# Shaping a nanobody against a bacterial DUF4258 protein

The binder covers a patch of a bacterial DUF4258 domain-containing protein where a helix near the N terminus meets several strands and their neighboring loops. The patch mixes hydrophobic side chains with charged ones. All structures and binding outcomes here come from computation, not from experiment.

Target sequence: MWDERLVGAIVRAAREDLQQQKWARDFADKLKERGITISLLNRAIIDADAIVLYRHKGRYVIGFCHERLQIIAAWSPRHPSRWVTSFRRPEVLRYLLRAEDAELLWAKG

Starting nanobody: QVQLQESGGGLVQAGGSLRLSCAASGNIDRIYAMGWYRQAPGKEREFVAAILSNGRTDYADSVKGRFTISRDNAKNTVYLQMNSLKPEDTAVYYCASNFRRYWGQGTQVTVSS

Modelled complex:
């Protein structure tokens, strides 16, 4: 059973940061290089198939996974919180969960 | 891999105050939220308050305005300041991290009339 407060709090905080452009310095450049628009990120957050806690470059981030769009959007929940990366690949959920320390926070039923 | 230790529970008269503490240790780098749940006898464990690592807070409607959650990042500790306590607040209070993922052992709060 998923914790609705967990999902709501994470989604709300991540969307607020996206609206306020709270991004890592290279985030916008990564998006341009990869053809990922802000509109696509919003869809990945709102319609995510799963939310995963995982390590990105040695630090825990929260990944929003959209299987059909084959996108992962990663948000750092640390203080200060910010968006750190986004990329595409097949089987996004399986990819993130291959690590022993990855944790599924929520999945669409 | 995350250990949580609560303290600060006890017996208090209605209208009184208590401050609960919860210290986190172990693999604390994965913690993105800390908070409190409570359980009265014969009832399900219910949400009280949470604070995200980025400072944002959330409260159950029944405690909003009376309880305040705060965090000391240097000590990896969260606090629950409970004011204007009512007999209905009597419960075992559990510290939790990442909402319902990791739990402490609980601390009893008893509010007498």
């Amino acid at each position: 059973m998923w914790d609705e407060r967990l999902v709501g709090a994470i989604v709300r905080a991540a969307r607020e940061d996206l609206q306020q452009q709270k991004w890592a310095r290279d985030f916008a450049d990564k998006l341009k290089e990869r053809g990922i628009t802000i509109s696509l990120l919003n869809r990945a957050i709102i319609d995510a198939d799963a939310i995963v806690l995982y390590r990105h470059k040695g630090r825990y981030v929260i990944g929003f996974c959209h299987e059909r769009l084959q996108i992962i959007a990663a948000w750092s929940p640390r203080h200060p919180s910010r968006w750190v990366t986004s990329f595409r690949r097949p089987e996004v959920l399986r990819y993130l969960l291959r690590a022993e320390d990855a944790e599924l926070l929520w999945a669409k039923g | 891999q995350v250990q949580l230790q609560e303290s600060g529970g006890g017996l208090v008269q209605a209208g009184g105050s208590l401050r609960l503490s919860c210290a986190a240790s172990g693999n604390i780098d994965r913690i993105y939220a800390m908070g409190w749940y409570r359980q009265a006898p014969g009832k399900e464990r219910e949400f009280v308050a949470a604070i995200l690592s980025n400072g944002r807070t959330d409260y159950a409607d029944s405690v909003k305005g009376r309880f305040t959650i705060s965090r000391d990042n240097a000590k990896n500790t969260v606090y629950l300041q409970m004011n204007s306590l009512k007999p209905e607040d009597t419960a075992v209070y559990y510290c939790a991290s990442n909402f319902r993922r990791y739990w402490g052992q609980g601390t009893q709060v008893t509010v007498s009339s």

Numbering is sequential along each chain, without an antibody scheme. Every swap is in the binder, whose binding loops are CDR1, CDR2 and CDR3. Each step is compared with the parent, the best design so far, which changes only where stated.

## Step 1

What follows from swapping arginine 30 to aspartate, serine 53 to aspartate and arginine 101 to asparagine?

Prediction: A large predicted loss. In the parent, Arg30 (CDR1) and Arg101 (CDR3) both form salt bridges with target Glu103, while Ser53 (CDR2) only grazes the target. Arg30 also lies against target Leu53 and Tyr60. The variant cannot be placed reliably; plausibly, a short acid at position 30 is repelled by this acidic edge.

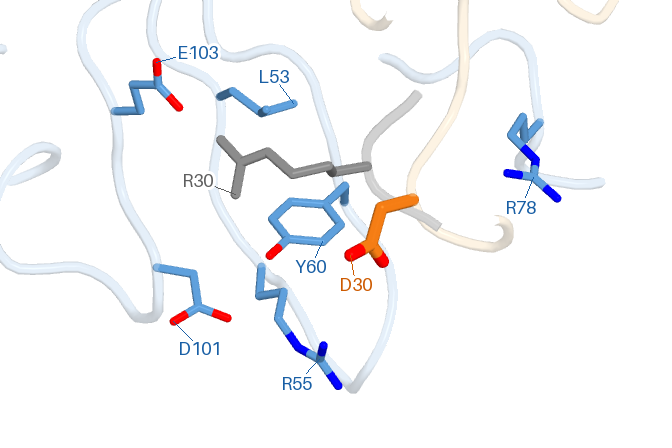
Arginine 30 to aspartate near target Leu53, Tyr60 and Glu103, with the old side chain gray, the new one orange and target residues blue. Each close-up shows one of several predicted models, with close polar atoms joined by dashes; the text goes by what most predictions agree on, which may be fewer bonds.

## Step 2

How does the design fare with tyrosine 32 to tryptophan and arginine 101 to glutamate?

Prediction: The pair is predicted to be very harmful, and no dependable pose emerges. Tyr32 (CDR1) sits in a hydrophobic pocket that includes target Leu6, Ile10, Leu53, Ile62 and Pro77. Tryptophan may be too bulky there, and Glu101 may repel target Glu103.

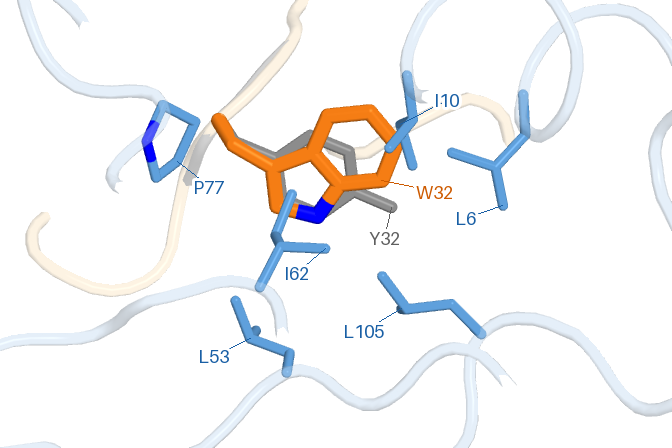
Tyrosine 32 to tryptophan, laid onto the parent's pose, among target Leu6, Ile10, Ile62 and Pro77.

## Step 3

What about tyrosine 32 to phenylalanine with serine 53 to phenylalanine?

Prediction: A predicted gain, making this the new parent. Phe32 keeps the tyrosine's pocket contacts without a hydroxyl, which probably suits the nonpolar lining. Phe53 rests against target Arg78, which serine only brushed, and the backbone of binder Ile31 gains a hydrogen bond to that arginine. Either swap could be responsible.

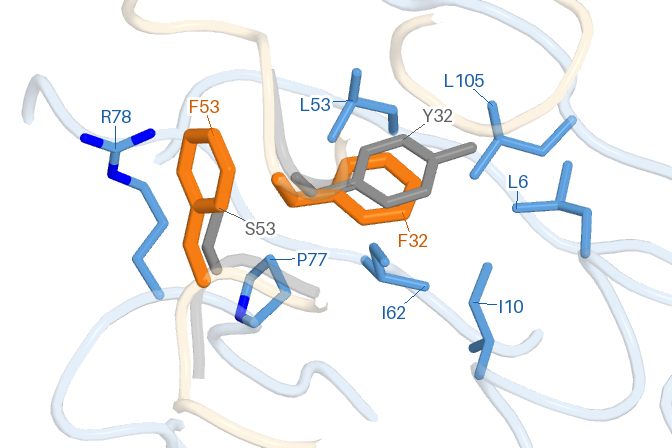
Tyrosine 32 and serine 53 to phenylalanine, with target Leu6, Ile10, Pro77 and Arg78.

## Step 4

What happens with phenylalanine 32 to proline and phenylalanine 99 to tryptophan?

Prediction: The predicted loss is large. Pro32 retains only target Ile62 and Pro77, and binder Ile31 loses its bond to target Arg78. In CDR3, Phe99 lies along the target helix; Trp99 spreads further, reaching target Trp2, Val7, Ile10 and Leu105. That wider contact apparently cannot offset a poorly filled pocket.

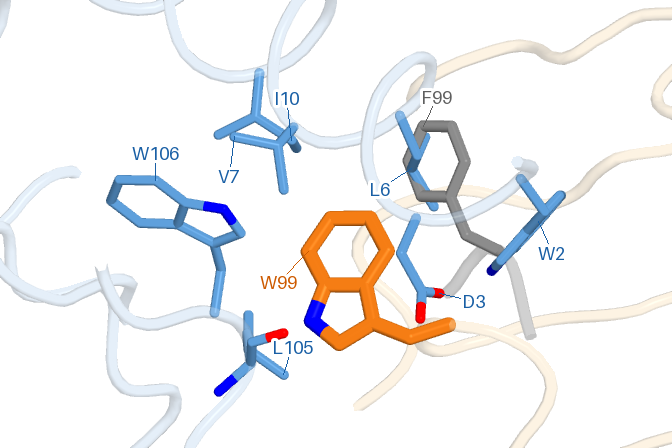
Phenylalanine 99 to tryptophan, with the parent laid onto the new pose, near target Trp2, Leu6 and Leu105.

## Step 5

What comes of arginine 56 to serine, aspartate 58 to valine and phenylalanine 99 to valine?

Prediction: These swaps are predicted to be harmful. In CDR2, Arg56 and Asp58 give up salt bridges with target Glu16 and Arg5, respectively, and their replacements hardly reach the helix. Val99 touches target Trp2 and Leu6 but leaves Arg5 and Ala9. Thinner coverage of the helix is a likely cause.

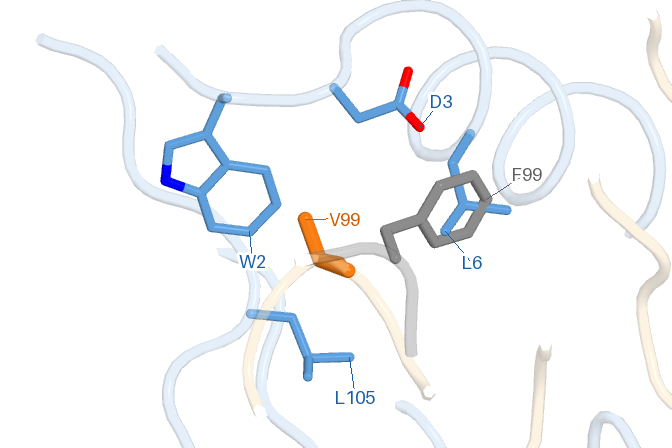
Phenylalanine 99 to valine, with the parent laid onto the new pose, near target Trp2 and Leu6.

## Step 6

What is the effect of phenylalanine 32 to tryptophan, phenylalanine 99 to serine and arginine 100 to lysine?

Prediction: A heavy predicted loss, with the binder's placement uncertain. Lysine retains the charge that pairs Arg100 with target Asp3, so suspicion falls on the others. Trp32 may again crowd the pocket, and Ser99 has no ring to cover target Leu6.

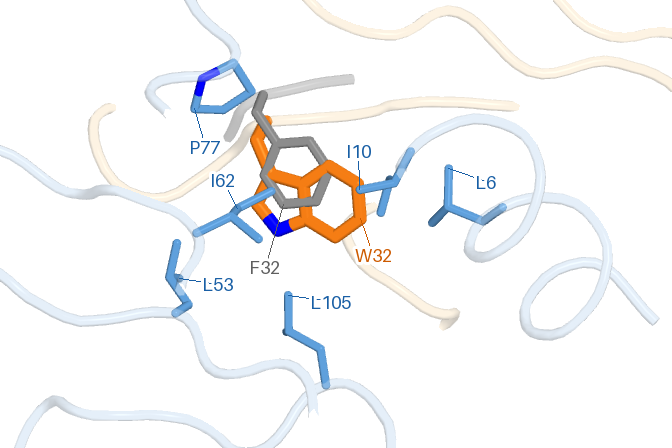
Phenylalanine 32 to tryptophan among target Leu6, Ile10, Leu53 and Ile62.

## Step 7

Where do aspartate 29 to glycine, arginine 56 to glutamine and arginine 101 to isoleucine lead?

Prediction: To a large predicted gain, and all three swaps enter the new parent. Asp29 (CDR1) lay against target Tyr60, whereas flexible Gly29 bonds through its backbone to target Arg78. Gln56 gives up the salt bridge with target Glu16 but hydrogen-bonds to target Arg12, replacing a like-charge encounter. Ile101 trades polar contacts with target Glu103 and the nearby backbone for hydrophobic contact with target Trp2.

The pose also shifts. Binder Phe32 leaves target Ile10 and Leu105 and gains Trp2 and Arg78, while binder Phe53 now nestles among target Leu6, Ala9, Ile10, Ala13, Trp75 and Pro77. Relieved repulsion and better packing may both contribute, but no swap can be credited alone.

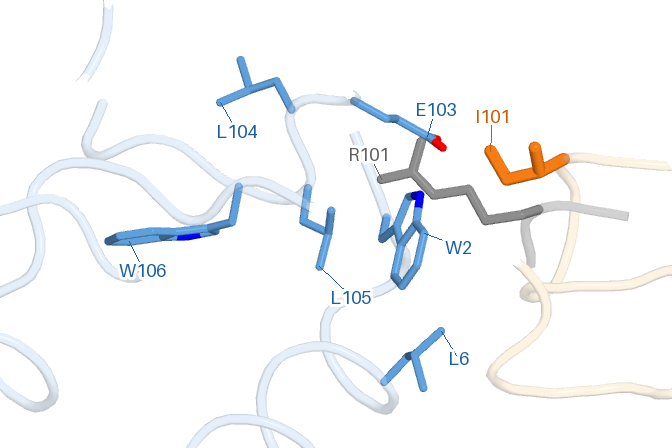
Arginine 101 to isoleucine near target Trp2, Glu103 and Leu105.

## Step 8

How do glycine 29 to asparagine, arginine 30 to proline and leucine 52 to tyrosine turn out?

Prediction: They are predicted to be strongly harmful, leaving no trustworthy pose. Proline cannot reproduce Arg30's salt bridge with target Glu103 or its hydrogen bond to the backbone of target Asp101. Both CDR1 swaps may restrict the loop, and tyrosine may crowd the spot where Leu52 (CDR2) meets target Leu6.

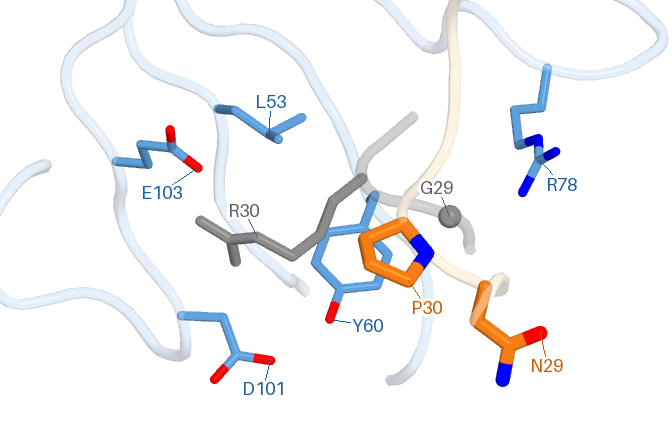
Arginine 30 to proline and glycine 29 to asparagine, with target Tyr60, Arg78, Asp101 and Glu103.

## Step 9

What results from asparagine 27 to histidine and phenylalanine 53 to leucine?

Prediction: A large predicted loss, without a settled pose. Asn27 (CDR1) hydrogen-bonds to target Tyr60, a geometry histidine may not match. Leucine is hydrophobic but may underfill the space Phe53 occupies between the target's helix and its Trp75.

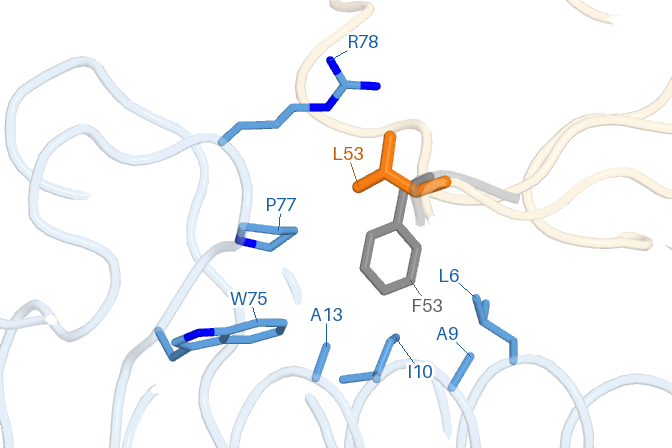
Phenylalanine 53 to leucine among target Ile10, Ala13, Trp75 and Pro77.

## Step 10

And alanine 33 to methionine with phenylalanine 53 to asparagine?

Prediction: This pair is predicted to be severely harmful, and the complex cannot be modelled with confidence. Ala33 (CDR1) touches target Leu6, possibly leaving little room for methionine. Small, polar asparagine seems a poor match for the nonpolar surroundings of Phe53.

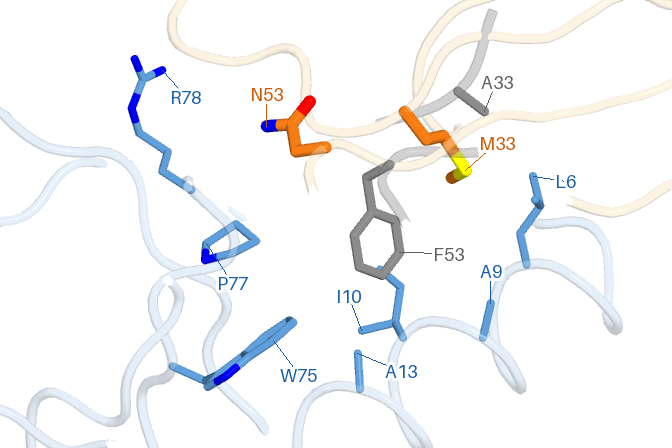
Phenylalanine 53 to asparagine and alanine 33 to methionine, near target Leu6, Ile10 and Trp75.

## Step 11

What do arginine 30 to phenylalanine, asparagine 98 to tyrosine and phenylalanine 99 to tryptophan do?

Prediction: They bring a steep predicted loss and no reliable placement. A ring at position 30 cannot pair with target Glu103. In CDR3, Asn98 already touches target Trp2 and Leu6, and Phe99 touches target Asp3, Arg5 and Leu6, so enlarging both may overcrowd the start of the helix.

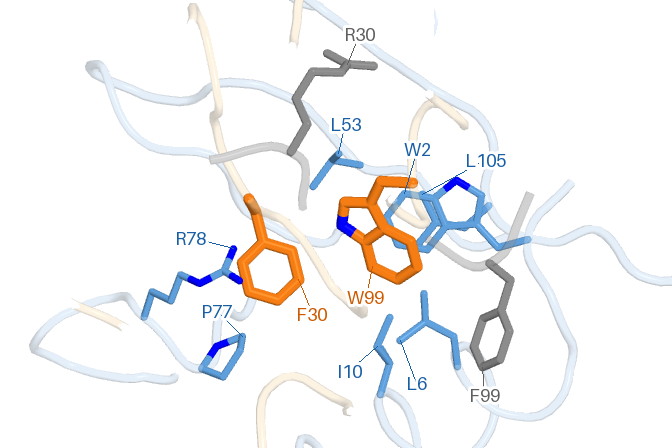
Arginine 30 to phenylalanine and phenylalanine 99 to tryptophan, laid onto the parent's pose, near target Trp2, Leu6 and Leu53.

## Step 12

How does CDR1 respond to asparagine 27 to glutamine, arginine 30 to leucine and isoleucine 31 to glutamine?

Prediction: The predicted loss is large, and the pose is unresolved. Leucine lacks Arg30's charge and hydrogen-bond donors, and the longer Gln27 may overshoot target Tyr60. Ile31 bonds to target Arg78 through its backbone, so the contacts say little about that swap.

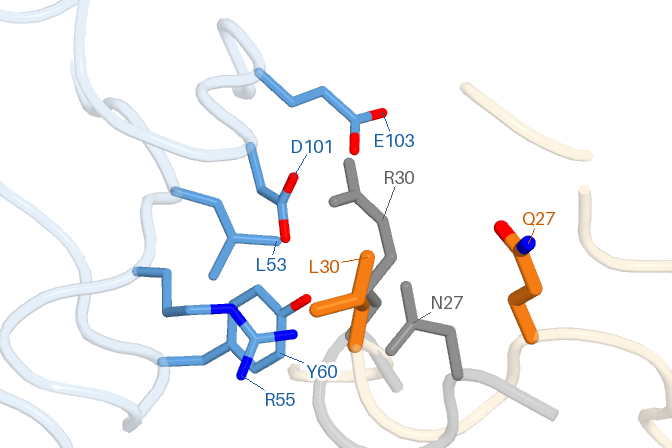
Arginine 30 to leucine and asparagine 27 to glutamine, beside target Leu53, Tyr60 and Glu103.

## Step 13

What follows isoleucine 28 to arginine, phenylalanine 32 to leucine and aspartate 58 to tyrosine?

Prediction: A predicted loss. Ile28 (CDR1) only skims target Arg78, and Arg28 finds no stable partner. Leu32 stays in the pocket and picks up target Ile10, but loses Leu53, Ile62 and Arg78. Tyr58 leans on target Arg5 without a salt bridge. Shallower packing and the missing charge pair could each matter.

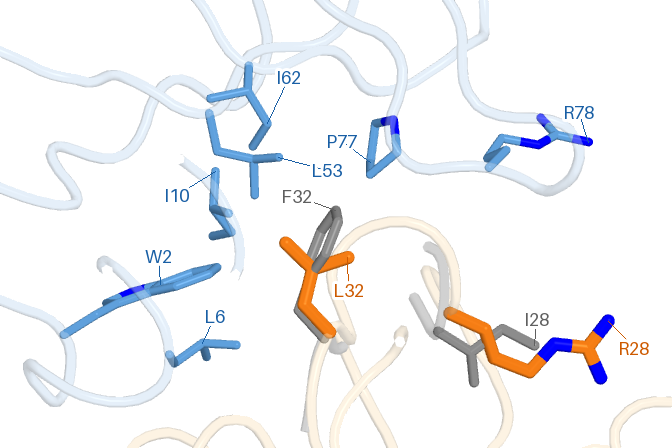
Phenylalanine 32 to leucine and isoleucine 28 to arginine, with target Leu6, Leu53, Ile62 and Arg78.

## Step 14

What about leucine 52 to serine, phenylalanine 53 to leucine and asparagine 98 to aspartate?

Prediction: The set is predicted to be very harmful, yielding no credible pose. Leu52, Phe53 and Asn98 all touch target Leu6. Shrinking the first two and charging the third probably spoils the hydrophobic enclosure around it.

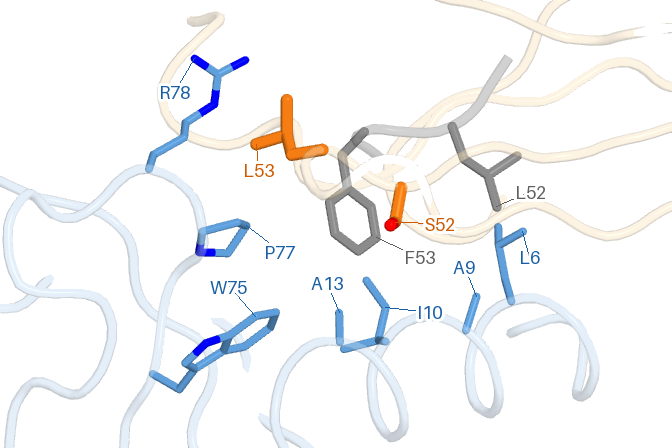
Phenylalanine 53 to leucine and leucine 52 to serine, near target Leu6, Ala9, Ile10 and Trp75.

## Step 15

What happens with aspartate 58 to phenylalanine, asparagine 98 to valine and phenylalanine 99 to isoleucine?

Prediction: A large predicted loss, with placement in doubt. Phe58 cannot form the salt bridge with target Arg5. Valine and isoleucine branch close to the backbone and may fit poorly where Asn98 and Phe99 meet target Leu6.

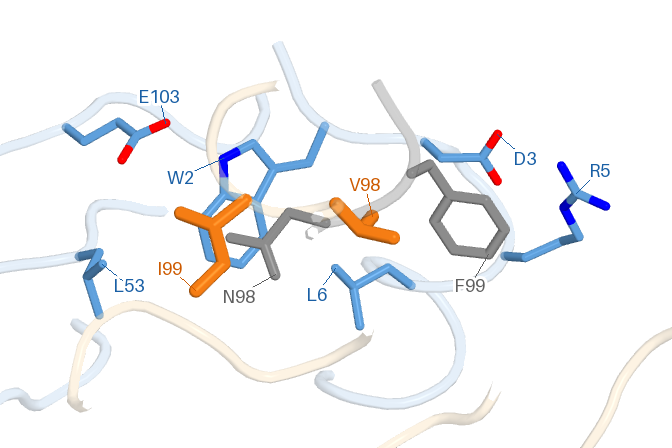
Phenylalanine 99 to isoleucine and asparagine 98 to valine, laid onto the parent's pose, near target Trp2, Arg5 and Leu6.

## Step 16

How do asparagine 27 to isoleucine and phenylalanine 53 to tyrosine fare?

Prediction: They are predicted to be highly harmful. Ile27 loses the hydrogen bond to target Tyr60 and scarcely reaches it. Tyr53 lies against target Arg78, outside the site Phe53 fills, perhaps because its hydroxyl is hard to bury. The pose shifts, and binder Phe32 and Leu52 both lose target Leu6.

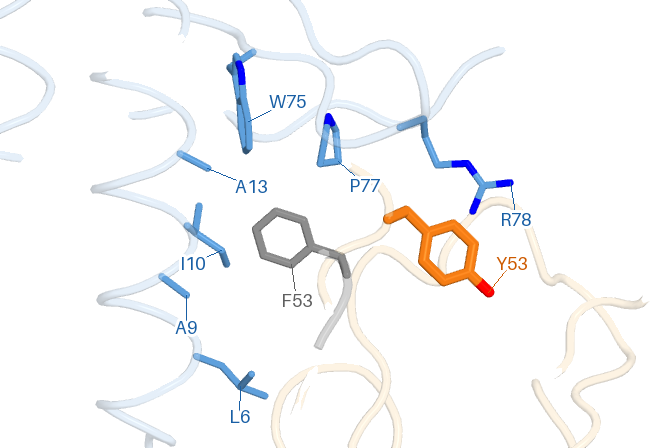
Phenylalanine 53 to tyrosine, with target Leu6, Trp75, Pro77 and Arg78.

## Step 17

What comes of leucine 52 to isoleucine and phenylalanine 99 to glycine?

Prediction: The outcome is a large predicted loss. Ile52 meets target Ala9 and Ile10 instead of Leu6, and Gly99 makes only faint contact. As the pose shifts, binder Phe32 and Phe53 also lose target Leu6, and binder Gly29 loses its bond to target Arg78. Positions 52 and 99 may together hold the helix in register.

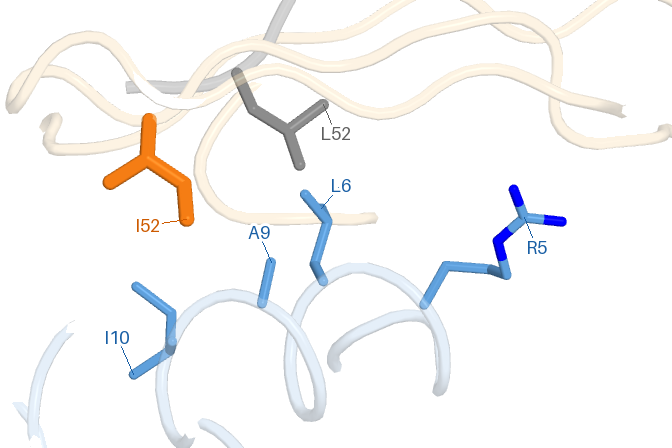
Leucine 52 to isoleucine beside target Arg5, Leu6, Ala9 and Ile10.

## The resulting design and what the target favors

The best design is the one from step 7, a large predicted gain over the start with a confidently modelled interface. It carries Gly29, Phe32, Phe53, Gln56 and Ile101.

Final nanobody: QVQLQESGGGLVQAGGSLRLSCAASGNIGRIFAMGWYRQAPGKEREFVAAILFNGQTDYADSVKGRFTISRDNAKNTVYLQMNSLKPEDTAVYYCASNFRIYWGQGTQVTVSS

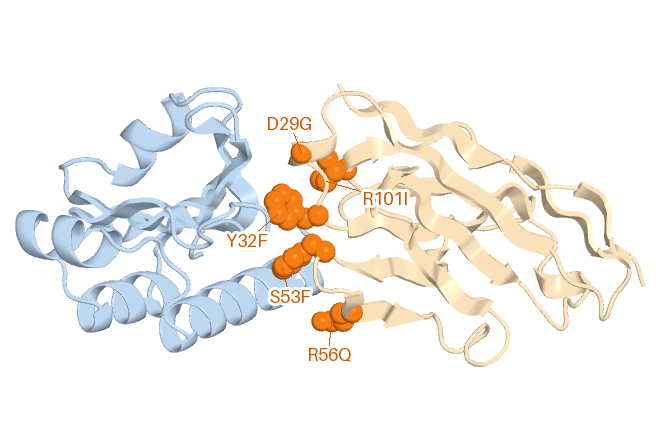
The final complex, with the target pale blue, the binder pale orange and the side chains that differ from the start as orange spheres.

The predictions favor a hydrophobic core around target Leu6, built from binder Phe32, Phe53 and Phe99, with Ala33, Leu52 and Asn98 alongside and Ile101 against target Trp2.

Around that core, they favor matched polar partners: binder Arg30 for target Glu103, Asp58 for target Arg5, Asn27 for target Tyr60 and neutral Gln56 for target Arg12. Binder Gly29 and Ile31 hold target Arg78 through their backbones.

They disfavor designs that remove the charge at binder position 30 or 58, resize the rings at 32, 53 or 99, or put a polar group into the site filled by Phe53. Because every step combines swaps, these preferences for single positions remain inferences.